An arginine near the end of the target's chain marked one edge of the site, offering a positive charge beside a patch of aromatic and aliphatic side chains. The target was a BON domain-containing protein from Roseateles, possibly one domain of it, and the binder was a nanobody.

Target: MTPPPALLIALLLAGGSDELVLNRFNDPFEAVSADIADCPEPRGPRITAAEARVQAHHRAERGTTCWLKGECSEPNAFRYDAAIAGALRAKLNGTAALHPSSLWLTVQGRVVYLEGCVGHAEQATELEARARGLPEVQQALALVRVGQGGVVPYRRMN

Starting nanobody: QVQLQESGGGLVQAGGSLRLSCAASGGTSILYDSGWFRQAPGKEREFVAASSEPLGNTYYADSVRGRFTISRDNAKNTVYLEMNSLKPEDTAVYYCAATEHFSFYPFPESEYDFWGQGTQVTVSS

Co-folded model of the target and the binder:
């Protein structure tokens, strides 16, 4: 008697689920361009369960500090991230400044991260400026490789 | 490439203080994460603290939070660990670690590409 395939998969995954690298806080994380074929996918905000436990502590401090300093109107800096991501996607949609690039956005605690590859160094500065211009954005950082080949400045998924 | 050199370890009485330093040399890029790990005899090496660029975020293991402070001097390519209110359970070899790659989460050893040789900290009761 053999267990059904779904049950067998669930048992195998249950034994290793804490080791899986997942987007455990559901931070906005998505590809926004894919022009450069050899650009490595970033690990982004994906973490293990152990990492998430440590990060939860730091997220609580960061959310409270922002509000206590009067830098945000809510005692949770991460509450703004979904709206920031939506506004950034809308701002980038159809813009020539995005191309050529292969970029992933992450928004975490009112900070915009653009990871990936760009064709021209000036794109990084321009994209950071466009993101910083959005409501509630505290900072924007482009962590990119310029041109073809070479090492990316971020931890890769694979 | 990047070479890390720890200093500042030694013997100290419980309740005392020590400051560890880690000087980095070599390398071609920004050290995005710099951190400290420790290993007590017969135990696995564990995360202690990290300083993460580009925002200057700091992270601490629960066992040291409030007692230890990590800081960086980027002009000297040096990271420090100020250890106060030391306890006998803080006795370990302390390792400096660093990486030239950005990561959101600088906790697992696998996030660090470069390691120092370690410096012994011994806290007597």
């Amino acid at each position: 008697m053999t267990p059904p395939p779904a049950l067998l998969i669930a048992l195998l995954l249950a034994g290793g689920s804490d080791e899986l690298v997942l987007n455990r806080f559901n931070d906005p994380f998505e590809a926004v361009s894919a022009d450069i074929a050899d650009c490595p996918e970033p690990r982004g905000p994906r973490i293990t369960a152990a990492e998430a436990r440590v990060q939860a502590h730091h997220r609580a401090e960061r959310g409270t500090t922002c509000w206590l300093k009067g830098e945000c109107s809510e005692p949770n800096a991460f509450r703004y991230d979904a709206a920031i991501a939506g506004a950034l996607r809308a701002k980038l949609n159809g813009t020539a400044a995005l191309h050529p690039s292969s970029l992933w956005l992450t928004v975490q605690g009112r900070v915009v991260y653009l990871e990936g590859c760009v064709g021209h160094a000036e794109q990084a500065t321009e994209l950071e400026a466009r993101a910083r211009g959005l409501p509630e954005v505290q900072q924007a950082l482009a962590l990119v490789r310029v041109g073809q080949g070479g090492v990316v400045p971020y931890r890769r998924m694979n | 490439q990047v070479q890390l050199q720890e200093s500042g370890g030694g013997l100290v009485q419980a309740g005392g203080s020590l400051r560890l330093s880690c000087a980095a040399s070599g390398g071609t890029s920004i050290l995005y994460d710099s951190g400290w790990f420790r290993q007590a005899p017969g135990k696995e090496r564990e995360f202690v603290a990290a300083s993460s660029e580009p925002l200057g975020n700091t992270y601490y293991a629960d066992s040291v939070r409030g007692r230890f402070t990590i800081s960086r001097d980027n002009a000297k390519n040096t990271v420090y660990l100020e250890m106060n209110s030391l306890k006998p359970e803080d006795t370990a070899v302390y390792y400096c670690a660093a990486t030239e790659h950005f990561s959101f989460y600088p906790f697992p050893e696998s996030e660090y590409d470069f390691w120092g040789q370690g410096t012994q900290v011994t806290v007597s009761s």

All structures and effects on binding were computed, and none was tested experimentally. Numbering ran sequentially along each chain rather than by an antibody scheme. A script chose mutations to the incumbent, the best design so far.

At the start, the binder's CDR3 lay across the target's strands, a helix and the loop carrying R155, while CDR1 and CDR2 touched the strands around target L141 and L143.

## Candidate 1

F102L with Y105I ranked far worse. In CDR3, F102 had rested against target Y113, L143 and Y154, its backbone hydrogen-bonded to P153 and R155. Binder Y105 had touched target P45, I47 and Q55 and hydrogen-bonded to Q108. No reliable pose emerged, perhaps because smaller aliphatic groups could not replace the broad rings.

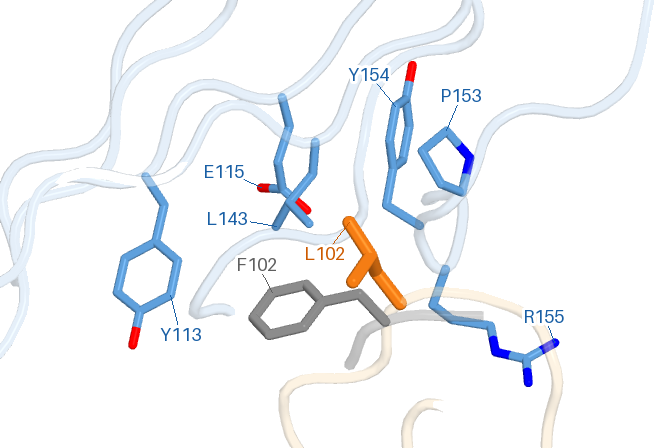
F102L overlaid on the earlier pose near target Y113, L143 and Y154, with the old side chain gray, the new one orange and target residues blue. Dashes in these pictures mark polar contacts in a single prediction; the text follows the consensus of the predictions, so the two can differ.

## Candidate 2

F107M and P108Y were predicted to bind far worse. Both CDR3 residues had lain against target E51, with F107 also reaching V54. The model could not place this variant confidently. Losing the phenyl ring or proline's backbone restraint, or adding bulk at 108, could have been responsible.

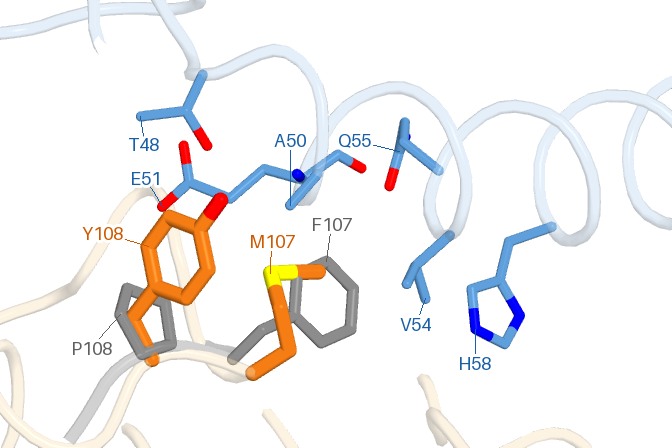
F107M and P108Y overlaid on the earlier pose near target E51, V54 and Q55.

## Candidate 3

Y105N, F107E and P108S together ranked far worse, leaving no dependable pose. Small or charged polar groups replaced the CDR3 side chains covering target P45, I47 and V54. The new glutamate might also have been repelled by target E51.

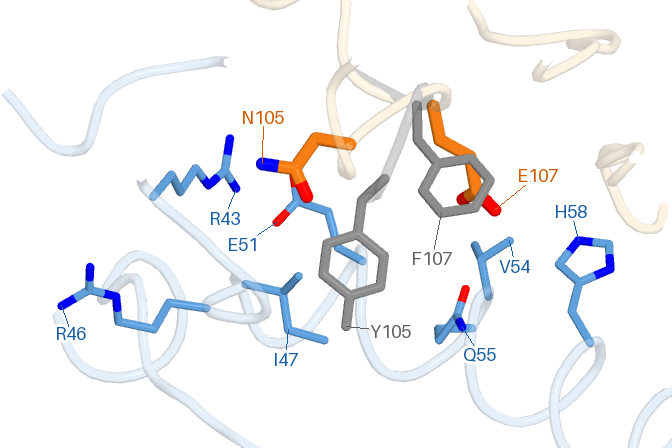
Y105N and F107E overlaid on the earlier pose near target I47, E51 and V54.

## Candidate 4

Predicted binding was far worse with F102V, Y105F and D113N. These CDR3 mutations shrank the side chain facing target Y113, removed the hydroxyl near Q108 and neutralized the aspartate paired with R155. Without a trustworthy pose, their effects could not be separated.

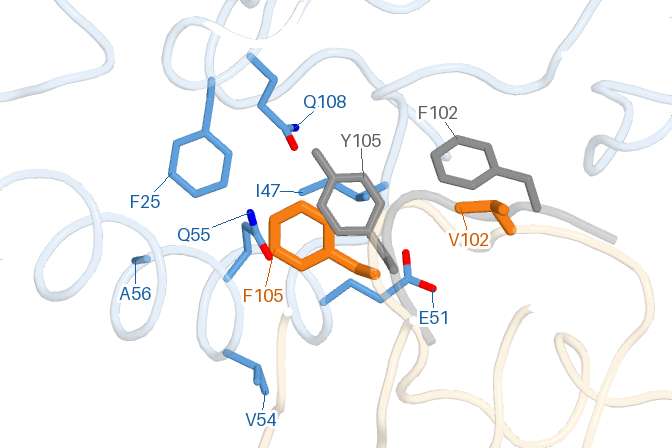
Y105F and F102V overlaid on the earlier pose, with target I47, Q55 and Q108.

## Candidate 5

H101Y, F104Y and P108A ranked about level with the incumbent and were not kept. In CDR3, Y101 retained histidine's contacts with target Y154 and R155 and added P153. Y104 preserved the packing against target G44, P45, T106, Q108 and Y113, adding hydrogen bonds to T106 and E115. A108 lost contact with target E51, though binder S110 now bonded to it. Binder L55 and Y59 let go of target V111 and H58, so gains and losses may have canceled.

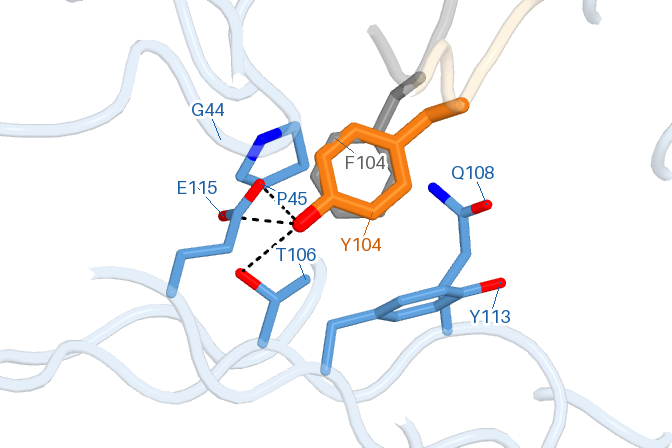
F104Y among target P45, T106, Y113 and E115.

## Candidate 6

Pairing H101Y with F102I ranked far worse and gave no credible pose. Since H101Y had been tolerated in candidate 5, suspicion fell on the isoleucine, whose branched shape probably fitted target Y113 and L143 less well than a flat ring.

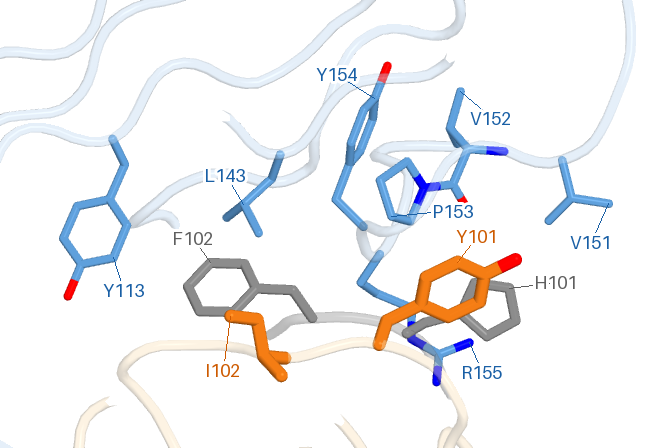
F102I and H101Y overlaid on the earlier pose near target Y113, L143 and Y154.

## Candidate 7

Y105F with F107S was predicted to bind worse. S107 held no steady contact where phenylalanine had covered target E51 and V54. The pose shifted, bringing F105 against target G44, P45, T106, Q108 and Y113, the surface previously occupied by binder F104. Binder T99 and H101 lost their contacts with target R155. The ring at 107 may have helped hold CDR3 in register.

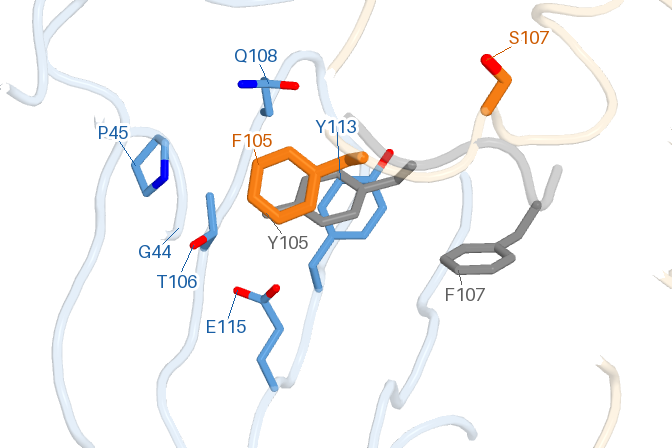
Y105F and F107S, with the old binder overlaid on the new pose, near target P45, Q108 and Y113.

## Candidate 8

S34M in CDR1 and N57S in CDR2 ranked better, and both passed into the new incumbent. Neither position touched the target steadily before or after, so contacts did not explain the gain. An effect on the binder's own loop conformations was possible.

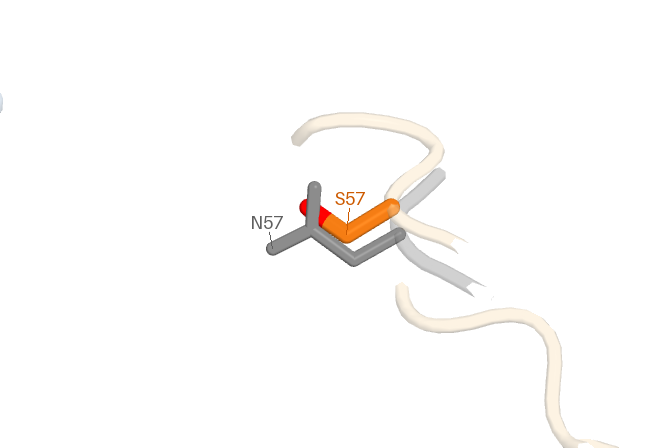
N57S, with no target residue close enough to be drawn.

## Candidate 9

The combination of L55M, F102L and S110R ranked far worse. In CDR2, L55 had nestled against target V111, Q139 and L141, while S110 in CDR3 had only grazed R155. No pose was convincing. The ring at 102 was missing again, and the new arginine might have been repelled by target R155.

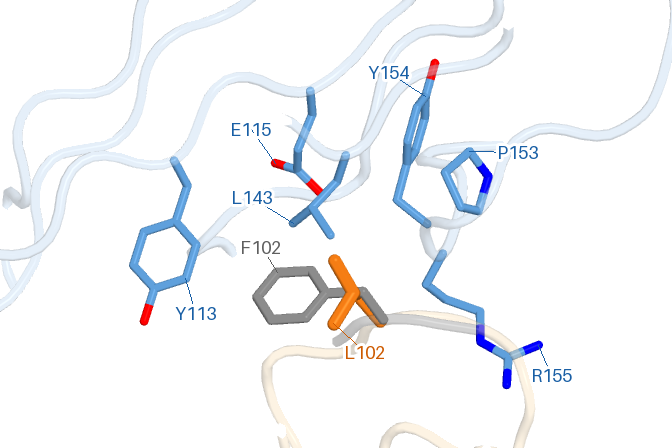
F102L overlaid on the earlier pose near target Y113, E115, L143 and Y154.

## Candidate 10

P54G, Y105F and Y112R were expected to bind far worse, and their placement was uncertain. Glycine removed the CDR2 proline's contact with target L141 and may have loosened that loop. In CDR3, position 105 lost its hydroxyl, and a positive charge replaced a tyrosine that had brushed target R155.

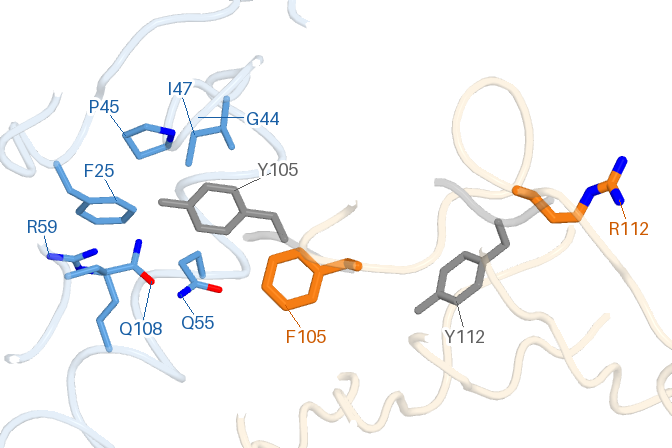
Y105F and Y112R overlaid on the earlier pose, with target P45, Q55 and Q108.

## Candidate 11

With F107L, Y112F and D113N in CDR3, the design ranked far worse and could not be reliably positioned. Incumbent F107 lay on target V54 and Q55, and D113 formed a salt bridge with R155. Losing that ring or that charge seemed likelier to matter than losing the peripheral hydroxyl at 112.

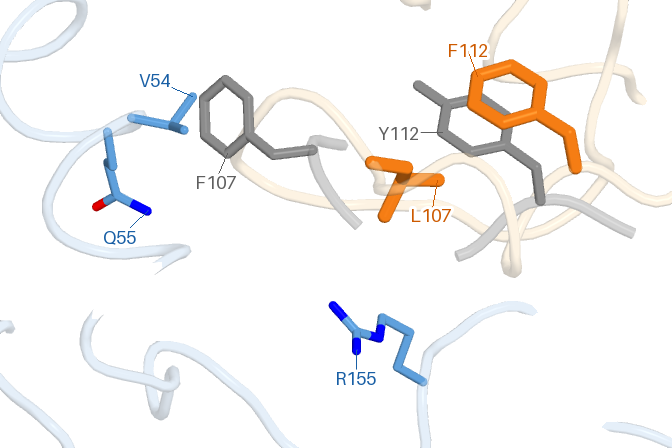
F107L and Y112F with target V54, Q55 and R155.

## Candidate 12

T58N with F104R ranked worse. In CDR2, N58 lost threonine's faint contact with target H58. R104 formed a salt bridge with target E115 and hydrogen bonds to T106, Q108 and the G44 backbone, but gave up packing on P45. Binder Y32, L55 and Y59 also lost contacts. The polar gains may not have repaid the cost of burying a charge in place of a ring.

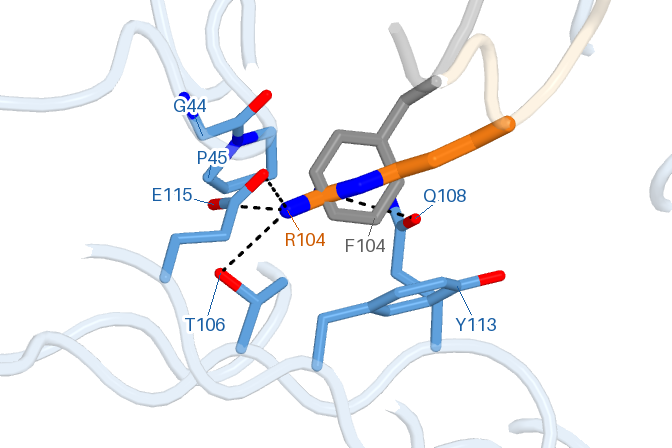
F104R among target G44, T106, Q108 and E115.

## Candidate 13

Y32L, S103Y and F104Y gave far worse predicted binding, with no secure pose. In CDR1, Y32 had leaned on target L143, while S103 in CDR3 had scarcely met R155. Candidate 5 had accommodated F104Y, which pointed toward the lost ring at 32 or crowding at 103.

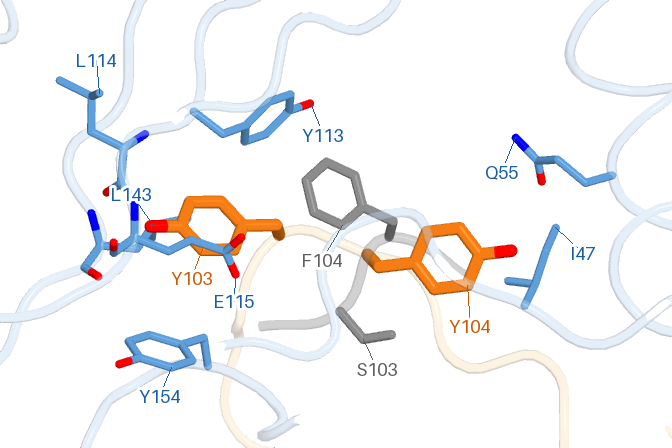
F104Y and S103Y overlaid on the earlier pose near target Y113, E115 and Y154.

## Candidate 14

F102Y, Y105F and F107Y ranked better, and all were carried into the new incumbent. Y102 kept target Y113, L143 and the backbone bond to P153 and gained L141, while losing E115, Y154 and the bond to R155. F105 left target P45, I47 and Q108 to lie on Q55 and H58. Y107 stayed on target V54 and added packing and a hydrogen bond with H58. Binder S110 also bonded to target E51.

Keeping every ring while moving the hydroxyls may have improved the fit to the helix, but no mutation could be credited alone. Y105F had also appeared in three poorer candidates, so its value may have depended on its partners.

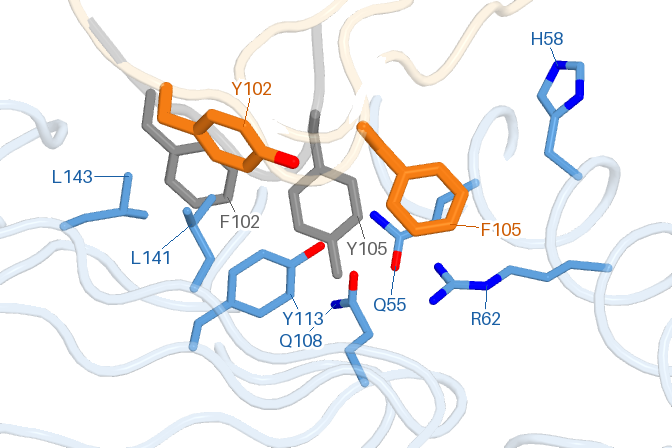
F102Y and Y105F with target Q55, H58, Y113 and L143.

## Candidate 15

Y102R, Y107V and S110G ranked far worse. R102 still touched target Y113 and L143 and gained a salt bridge to E115 and a hydrogen bond to Q108, but lost the backbone bond to P153. V107 and G110 made no lasting contact, giving up the bonds to target H58 and E51. The pose shifted, and binder L55 left target Q139 and L141. As in candidate 12, pairing with E115 did not rescue the design.

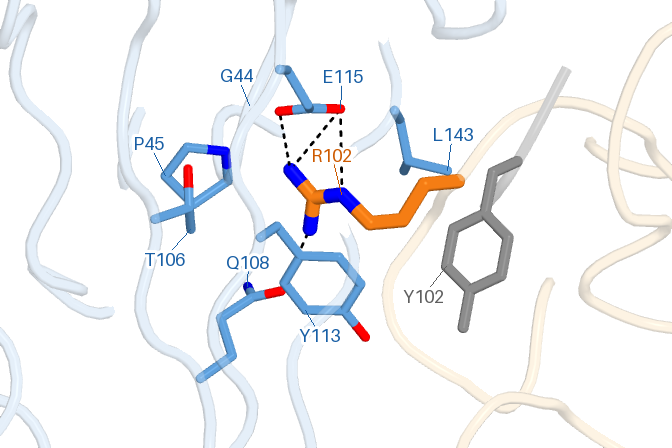
Y102R among target Q108, Y113, E115 and L143.

## The final design

Candidate 14 was the best overall, carrying S34M, N57S, F102Y, Y105F and F107Y. It ranked far better than the start, with a confidently modeled interface.

Final nanobody: QVQLQESGGGLVQAGGSLRLSCAASGGTSILYDMGWFRQAPGKEREFVAASSEPLGSTYYADSVRGRFTISRDNAKNTVYLEMNSLKPEDTAVYYCAATEHYSFFPYPESEYDFWGQGTQVTVSS

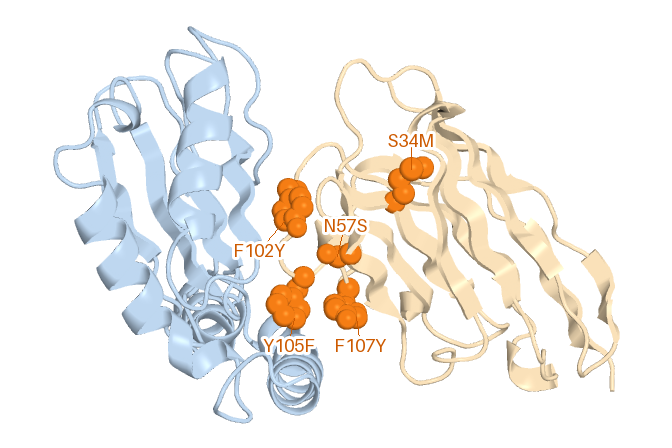
The final complex, with the target pale blue, the binder pale orange and side chains differing from the start as orange spheres.

The predictions favored an aromatic CDR3: tyrosine at 102 against target Y113, L141 and L143, phenylalanine at 104 over P45 and T106, and phenylalanine at 105 with tyrosine at 107 on the helix around V54, Q55 and H58. Tyrosine was tolerated at 104 in one combination.

Around that core, the best design kept acidic D113 and E111 paired with target R155 and R43, and the hydroxyls of T99 and S110 bonded to R155 and E51. Nonpolar P54 and L55 covered target L141. The gain with M34 and S57 lay outside the direct contacts.

The predictions argued against non-aromatic residues at binder 102, 104, 105 and 107, even those adding a salt bridge, and against neutralizing D113. Because mutations always came in groups, these preferences remained inferences, best supported at 102 and 107.